Mutating a helical minibinder against a Neptunomonas DUF2764 family protein

The target, a DUF2764 family protein from Neptunomonas: MSHYITIITSLPYLAPLSANKALPISRIGLEQRLAALSEADRQQLAVMESLFSLSVETLKTNQQWADFWRQQCQSIESDVLKDFFQRMGEALALLSVVRERLLGYQPLTLVYGRYQPQVTKRSGDVLFGLEAQWPEVAAVAQALAEKKAKKASRLFDQWLWDQLILCEQSEMFRYENIVSYVLRWRLVERAKVSRLGVMKGDESMSSLFLSMRDSVINRANSSLAPFMQEAL

The starting minibinder, 75 residues long: NSGGGDSEEEEEEEAIKEEIYDDIYDLPYDLTQKYQHIVKQIDLGENVTPEIVKQALDEMFELYKQIMELYKKLN

Predicted starting complex, target first:
């Protein structure tokens, strides 16, 4: 069990996510303060930061995501943090099904977690009958249904923030409190970069659009070979 | 109470800016959904014709233009 008094006392206060305040420390400054982490704790942090940034659609299939998430959660040594990532994975998987429902996909298949029966039996409900049990995730699902993806993102990040606060140990200077800080730092960064990235994103958006367009054309050519000779 | 009017206009202006930022997020999300939908139709072979593909590409391009116009407003 690692006690990190110097690291924790050096970390500047993070304002609540809803306050929309600037980051109190740069990534480089944060890394400098984390330099005293043991190699094992640094490797654990890297696993958790990687998971924290991963969405269900990042990998080729949802099942590949689920297998990877399950494998990585097993490698997390802290039970409190493992439980957090397992719960986060369940929410991500449910919200992936919500998105698939909005696109009209059938059947609705839950690739991670315990709620496939609810997805099957209550497929028309905002969160498959889990709304009272999980009002925070249901609010995210409702925002997605309203086509308010940014609102959904803010609600999900607020839920993550609140869950990370619950991971912090009452025993001072614990590793879990450092991980909570680092991941909450990521949530603030994500909110800030989203606003700045919108202003810097026109070149990235152009590249993304061209990639999507070319992908559609290439798939259509593979399936409808005469089509694209004439459409070009 | 005299500061209340200025505070309310600042909050209103921030809400309008936040709505514009929400749109520049929400429109790429819509673009991605249209992309995923047409790709899935092609891959599953669900009555896809060249006309349907062209319409999807046109709709994606219209969303792209809207996104780029919003970037111009923010700059």
């Amino acid at each position: 069990m690692s006690h990190y008094i110097t690291i924790i006392t050096s970390l500047p206060y993070l304002a609540p996510l809803s306050a929309n305040k600037a980051l109190p420390i740069s990534r480089i400054g944060l890394e400098q303060r984390l330099a005293a982490l043991s190699e094992a704790d640094r490797q654990q942090l890297a696993v958790m930061e990687s998971l924290f940034s991963l969405s269900v659609e990042t990998l080729k299939t949802n099942q590949q995501w689920a297998d990877f998430w399950r494998q990585q959660c097993q490698s997390i040594e802290s039970d409190v943090l493992k439980d957090f990532f397992q719960r986060m994975g369940e929410a991500l998987a449910l919200l992936s099904v919500v998105r698939e429902r909005l696109l009209g996909y059938q059947p609705l298949t839950l690739v991670y977690g315990r709620y496939q029966p609810q997805v099957t039996k209550r497929s028309g409900d905002v969160l498959f009958g889990l709304e009272a049990q999980w009002p925070e995730v249901a609010a995210v699902a409702q925002a997605l249904a309203e086509k308010k993806a940014k609102k959904a993102s803010r609600l999900f990040d607020q839920w993550l923030w609140d869950q990370l606060i619950l991971c912090e140990q009452s025993e001072m200077f614990r590793y879990e409190n450092i991980v909570s800080y680092v991941l909450r730092w990521r949530l603030v960064e994500r909110a800030k970069v989203s606003r700045l990235g919108v202003m810097k994103g026109d070149e990235s958006m152009s590249s993304l659009f061209l990639s999507m367009r070319d992908s559609v054309i290439n798939r259509a050519n593979s399936s409808l070979a005469p089509f694209m000779q004439e459409a070009l | 109470n005299s500061g209340g009017g200025d505070s309310e206009e600042e909050e209103e202006e921030e809400a309008i800016k936040e709505e514009i930022y929400d749109d520049i997020y929400d429109l790429p999300y819509d673009l991605t959904q249209k992309y995923q939908h047409i790709v899935k139709q092609i891959d599953l072979g669900e009555n896809v014709t060249p006309e349907i593909v062209k319409q999807a590409l046109d709709e994606m391009f219209e969303l792209y233009k809207q996104i780029m116009e919003l970037y111009k407003k923010l700059n």

The site is mostly helical. Its middle is a largely hydrophobic stretch of the target, running through V198, M205, F209, M212 and V216 to F227, and both binder helices lie against it. Binder helix 1 also brings acidic side chains to a basic patch around target K150, R154 and R195, and reaches target L103 and Y105. Every target residue named here is numbered 99 or higher, so lower numbers always belong to the binder.

All structures are predicted, and the binding outcomes are computed from them, not measured. Each round mutates the current lead, meaning the best design so far.

1. H to S at position 37 is a predicted loss for binding. The binder's histidine only grazes target L103, and serine makes no lasting contact. Elsewhere, binder Y71 leaves target M205 while D22 and D26 pick up K151, so the contacts offer no clear explanation. The starting design remains the lead.

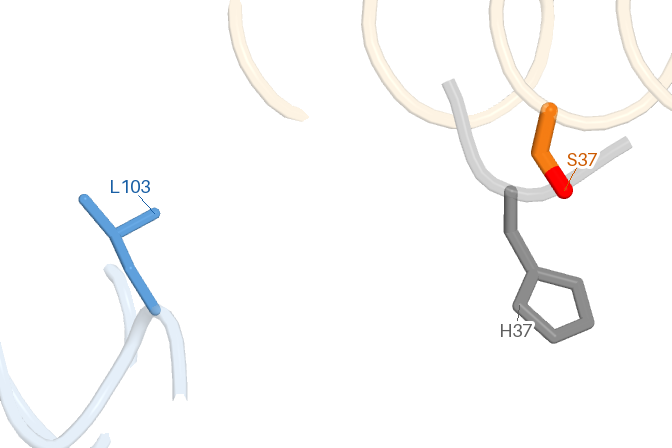
H to S at position 37 beside target L103, with the old side chain gray, the new one orange and the target blue. In every panel, a dashed line is a polar contact in that particular model; some don't hold up in repeat predictions, and the text doesn't count them.

2. Grafting Y to W at position 29, V to D at 39, T to I at 49 and Y to R at 71 onto the current lead greatly loosens its predicted grip. The variant cannot be placed reliably. In the lead, binder Y71 lies across target V198, G201, D202 and M205, a surface that may suit a flat ring better than a flexible, charged arginine, but any of the four mutations could be responsible.

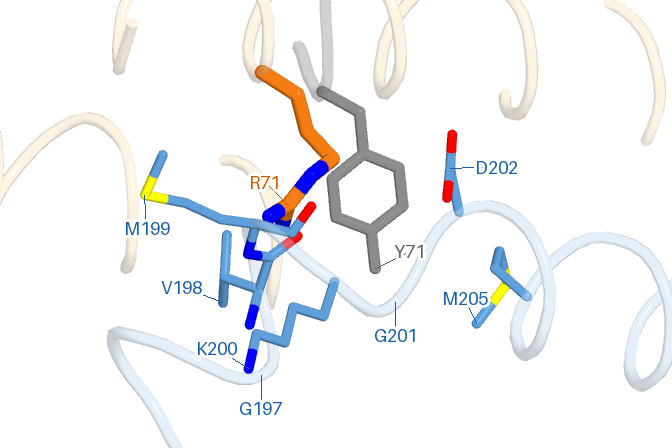
Y to R at position 71, laid onto the earlier pose, near target V198, G201, D202 and M205.

3. E to D at position 14, with Y to F at both 25 and 71, is computed to be unfavorable against this target. Binder E14 has no stable partner in the lead, while Y25 rests on target A149 and K150. Each tyrosine loses only its hydroxyl, which hints that one of those groups matters, though there is no trustworthy pose to check this against.

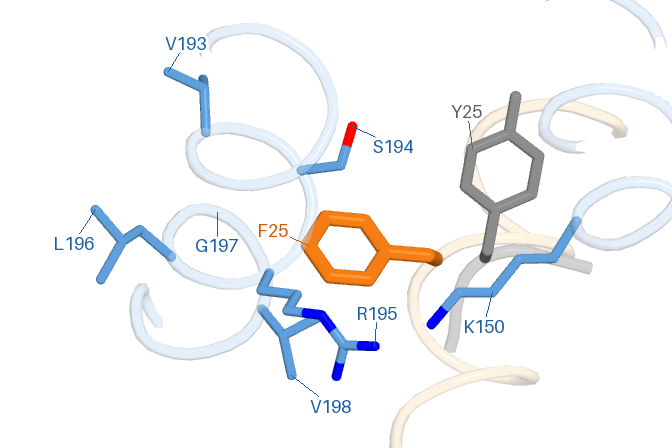
Y to F at position 25, with target K150, S194, R195 and V198.

4. For Y to V at position 25, K to Y at 40 and F to V at 61, the predicted effect on binding is unfavorable. Binder positions 40 and 61 keep their partners, target Y105 and F209. V25, however, gives up A149 and K150 and merely brushes S194, and the salt bridge from binder D22 to target R154 disappears. Losing the ring at 25 is a plausible cause, though it is not tested alone here.

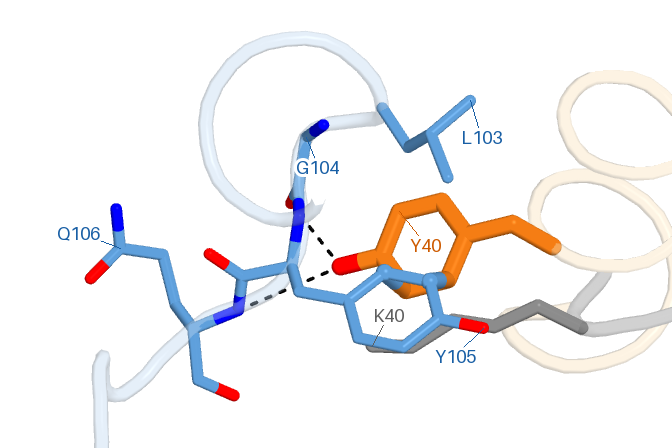
K to Y at position 40, with target L103, G104, Y105 and Q106.

5. D to S at position 22 is a loss for modelled binding. The binder's aspartate sits against target K150 and pairs with R154, whereas the neutral serine hardly reaches K150 and forms no salt bridge. This basic patch appears to want a carboxylate opposite it.

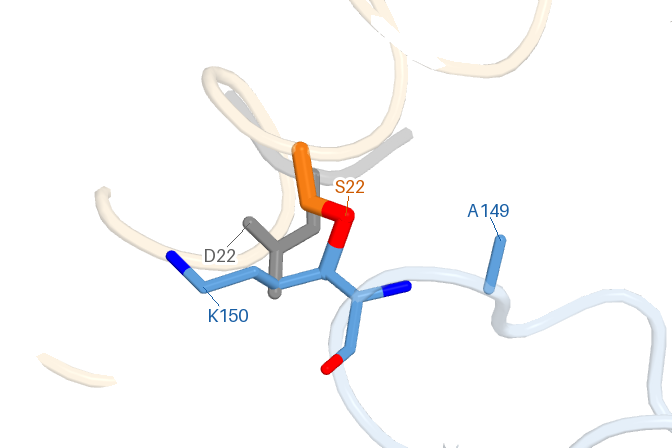
D to S at position 22, with the old binder laid onto the new pose, beside target A149 and K150.

6. Adding Y to W at position 25, L to E at 31 and Y to F at 35 to the current lead sharply weakens its expected hold on the target. No dependable pose emerges, so the reasoning rests on the old contacts. Binder L31 sits on target F209 and M212, where a carboxylate would be costly to bury, and F35 cannot make the tyrosine's hydrogen bond to target S215. The bulkier ring at 25 may contribute too.

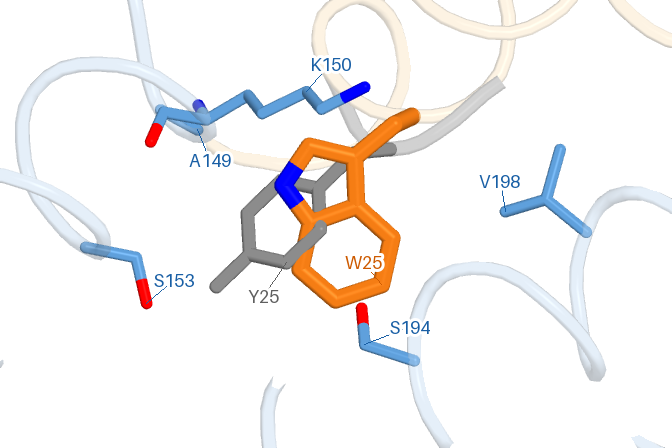
Y to W at position 25, among target A149, K150, S153, S194 and V198.

7. Q to H at position 36, I to H at 42, P to S at 50 and F to V at 61 are together predicted to be strongly unfavorable. In the lead, binder I42 meets target R219 and A220, P50 meets F227, and F61 meets F209. Making these nonpolar side chains smaller or more polar probably erodes the packing, although the variant's placement is too uncertain to show it.

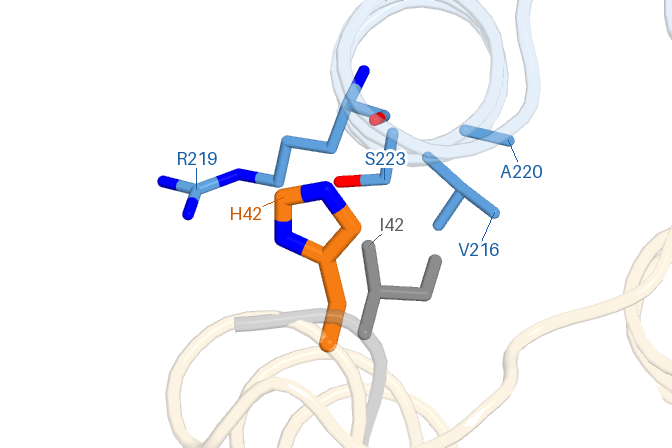
I to H at position 42, laid onto the earlier pose, near target V216, R219, A220 and S223.

8. With Y to W at position 21, V to F at 39, L to V at 57 and F to K at 61, the computed effect is very unfavorable for binding. Binder helix 1 gains bulk where it faced target R195, V198 and R219, while helix 2 loses hydrophobic surface where it faced F209, R213 and V216. Either could spoil the fit, and there is no reliable model of the complex to tell them apart.

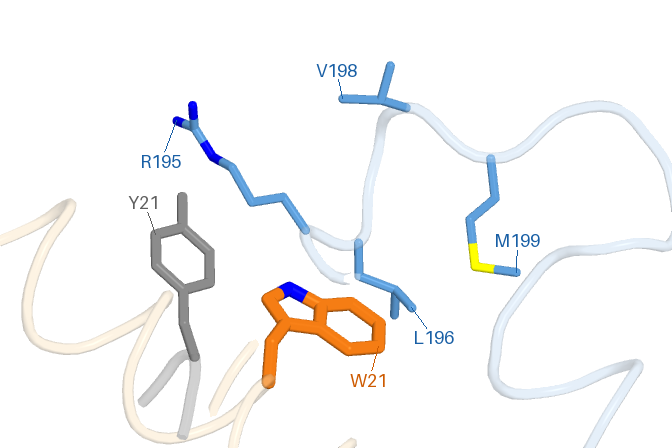
Y to W at position 21, with target R195, L196, V198 and M199.

9. L to F at position 31 is an expected loss for binding. The binder's leucine fits against target F209 and M212, and with phenylalanine the pose becomes uncertain. Since both are hydrophobic, this spot seems to select for size and shape as well.

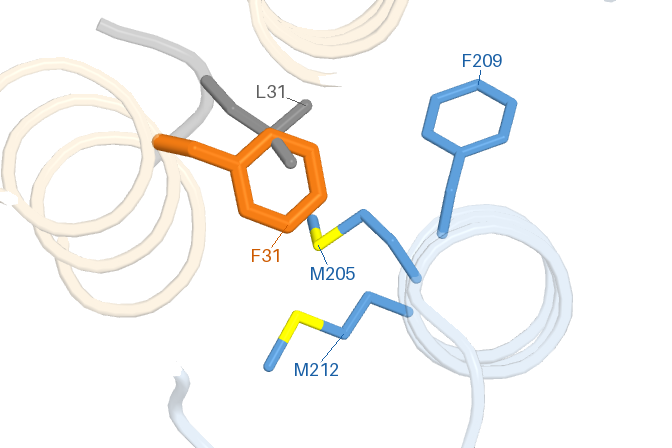
L to F at position 31, facing target M205, F209 and M212.

10. Grafting K to H at position 40 onto the current lead improves its predicted grip. The binder's lysine touches only target Y105, whereas histidine lies against both G104 and Y105 and hydrogen bonds to the G104 backbone. A compact polar ring may suit this loop better than a long, mobile chain. Binder D30 also gains a salt bridge to target K147, and this design becomes the lead.

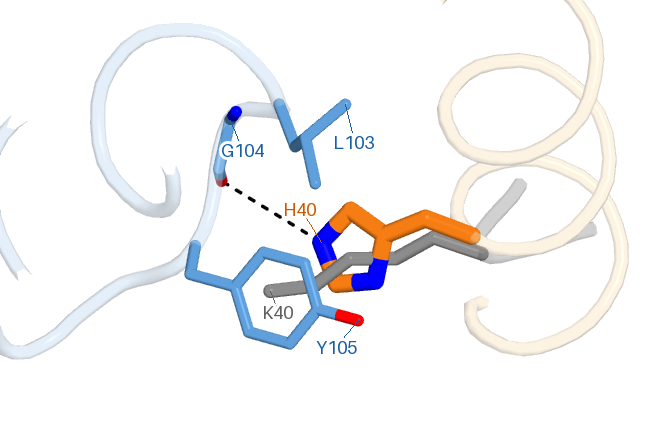
K to H at position 40, beside target L103, G104 and Y105.

11. Y to L at position 21, P to S at 28 and Y to H at 64 are modelled as favorable against the target. In the current lead, binder Y21 contacts only target R195, while leucine also reaches the hydrophobic V198 and M199. S28 keeps the contact with target M205 and removes a proline that may strain helix 1. H64 stays on target S206 and F209 but loses M205 and the hydrogen bond to S206. The credit cannot be divided, and all three mutations are carried forward.

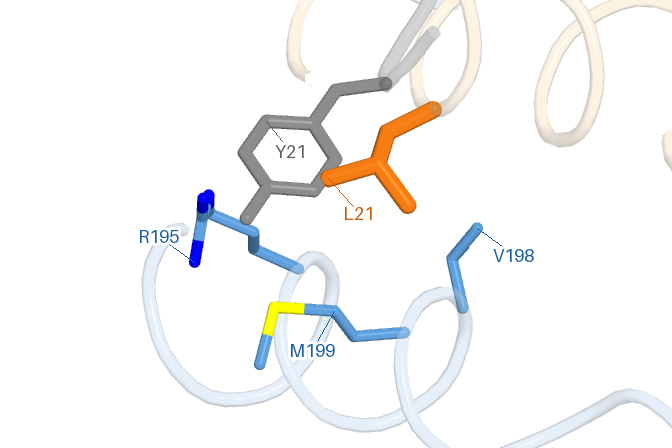
Y to L at position 21, with target R195, V198 and M199.

12. For Y to N at position 25, the predicted effect on binding is strongly unfavorable. The binder's ring spans target A149, K150 and V198, linking two parts of the site. Asparagine loses A149, and binder L21 comes off target M199. New salt bridges from binder D22 to target K150 and R195 do not compensate, which suggests that the tyrosine's broad packing is hard to replace.

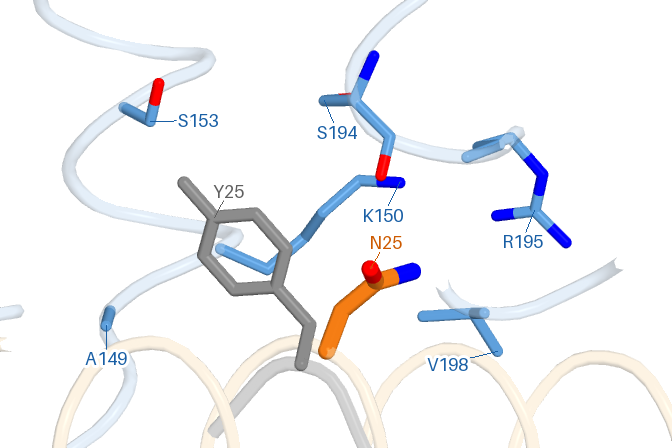
Y to N at position 25, among target A149, K150, R195 and V198.

13. I to F at position 38 is a computed loss for binding. Both binder side chains rest on target V216, so the contacts do not explain the result. The ring may simply fit less well.

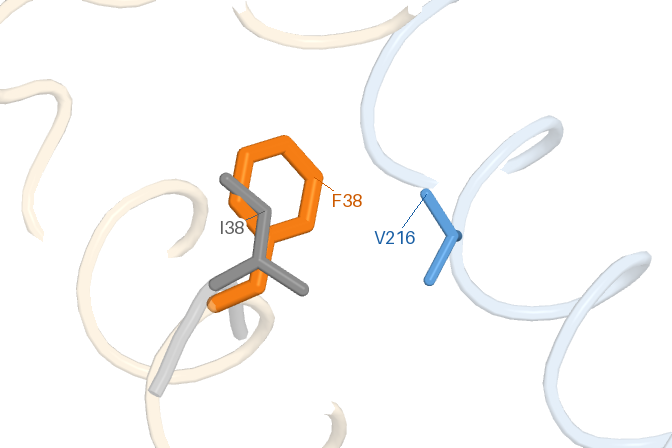
I to F at position 38, next to target V216.

14. Putting H to Y at position 37 into the current lead leaves its predicted grip about the same. The binder's histidine now lies against target L103 and Y105, and tyrosine does likewise. Either ring seems to serve, and the lead keeps histidine.

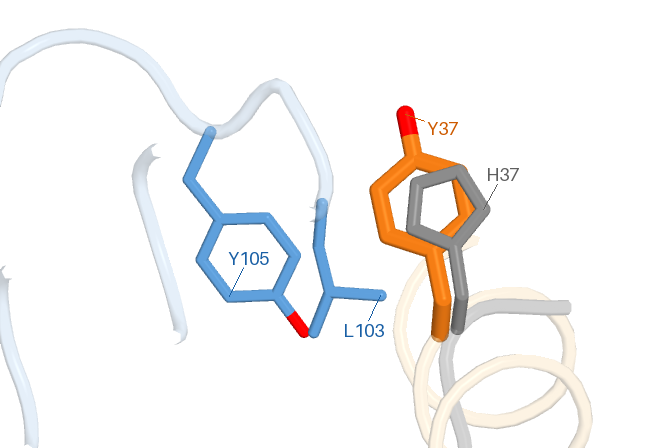
H to Y at position 37, with target L103 and Y105.

15. Q to M at position 33, H to S at 37, Q to K at 41 and F to E at 61 are jointly favorable in the prediction. Binder Q33 touches only target L103, while the flexible, nonpolar methionine also reaches R99 and L102. S37 trades ring packing for a hydrogen bond to the L103 backbone, and binder Q36 gains one to R99. K41 has no regular partner, and E61 stays against target F209. Serine at 37 fares worse alone in round 1, so it either depends on its new surroundings or is offset by the other mutations. All four pass into the new lead.

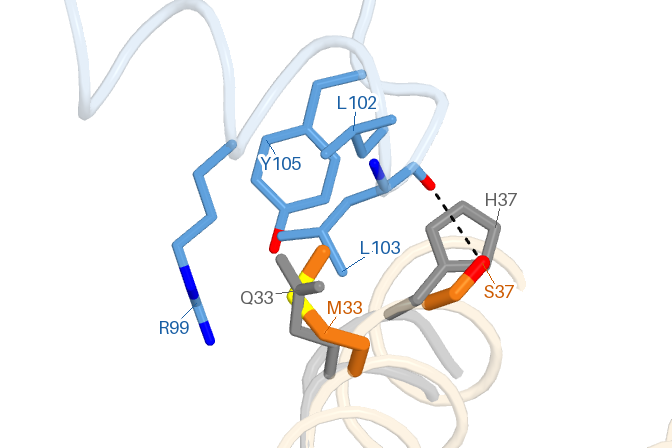
Q to M at position 33 and H to S at 37, with target R99, L102, L103 and Y105.

16. For D to E at position 26, the modelled effect on binding is very unfavorable. Glutamate keeps the hydrogen bonds to the backbone of target A149 and K150, but binder E14, D22 and D30 lose their salt bridges to target R195, R154 and K147, respectively. The extra methylene may nudge helix 1 out of line with the basic patch.

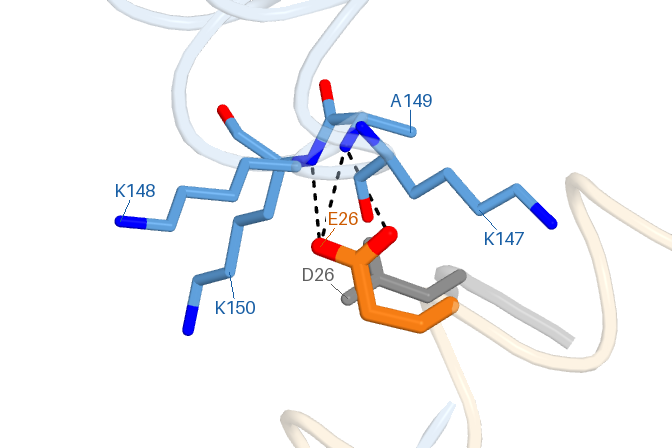
D to E at position 26, beside target K147, K148, A149 and K150.

17. L to K at position 21, Y to L at 35, Q to M at 36 and M to R at 60 amount to a large predicted loss for binding. The pose shifts. Binder K21 keeps target R195 but loses V198 and M199, L35 exchanges M212, S215 and V216 for A220, and R60 leaves M212 and V216 without finding another partner. M36 gains target V216 and a backbone hydrogen bond with Y105 but drops the bond to R99. Stripping so much packing from the hydrophobic stretch is the likely cause.

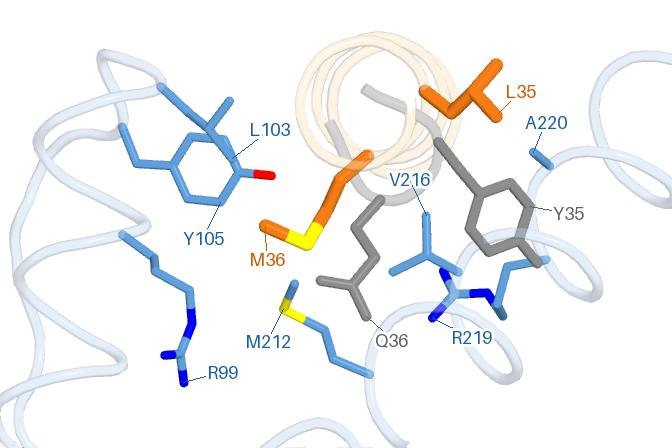
Y to L at position 35 and Q to M at 36, with target R99, L103, Y105, M212, V216 and A220.

18. Grafting E to L at position 61 onto the current lead leaves its expected grip essentially unchanged. Both binder side chains contact target F209, and small packing gains and losses appear elsewhere. This position apparently does not require a hydrophobic residue, and the lead keeps glutamate.

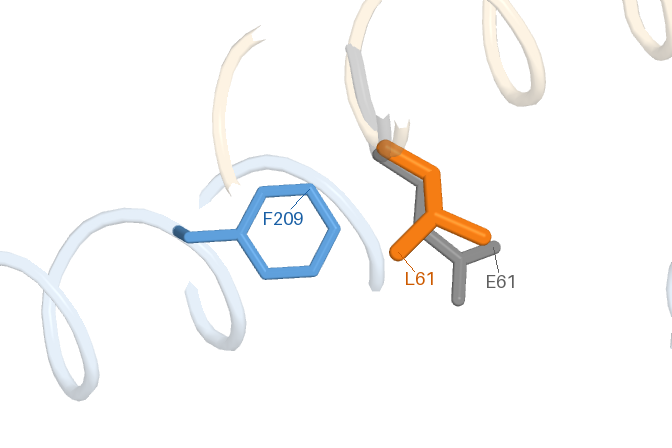
E to L at position 61, next to target F209.

The best design is the one from round 15, which is predicted to bind far better than the start and has a confidently modelled interface. It carries H40 from round 10, L21, S28 and H64 from round 11, and M33, S37, K41 and E61 from round 15.

Its sequence: NSGGGDSEEEEEEEAIKEEILDDIYDLSYDLTMKYQSIVHKIDLGENVTPEIVKQALDEMEELHKQIMELYKKLN

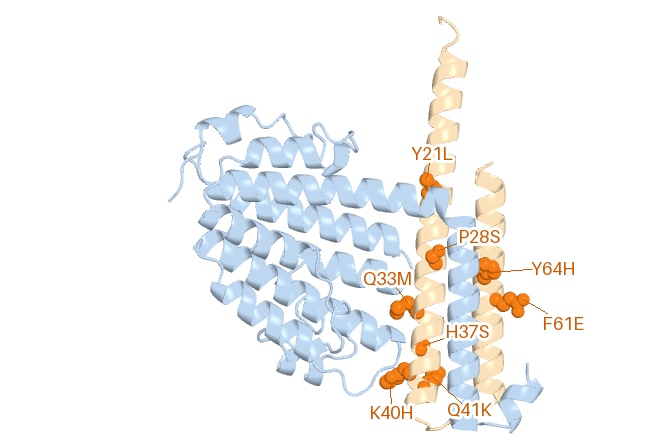
The final complex, with the target pale blue, the binder pale orange and the side chains that differ from the start as orange spheres.

Against this target, the predictions favor a closely fitted nonpolar face along the hydrophobic stretch, supplied by binder L21, L31, Y35, I38, L57, M60 and Y71. Phenylalanine is disfavored at both 31 and 38, and designs that put a charge at 21, 31, 60 or 71 fare much worse, although those charges always come with other mutations. Position 61 is more tolerant, taking glutamate or leucine about equally well.

At the basic patch, the predictions favor a row of binder acids, E14, E18, D22, D26 and D30, with tyrosine at 25 spanning target A149 and V198. The changes to avoid are removing the charge at 22, lengthening the aspartate at 26 and replacing that tyrosine. Around target R99 to Y105, they favor histidine at binder position 40, the only gain traced to a single mutation, and, less certainly, methionine at 33 with polar neighbors at 36 and 37 that can hydrogen bond to the target.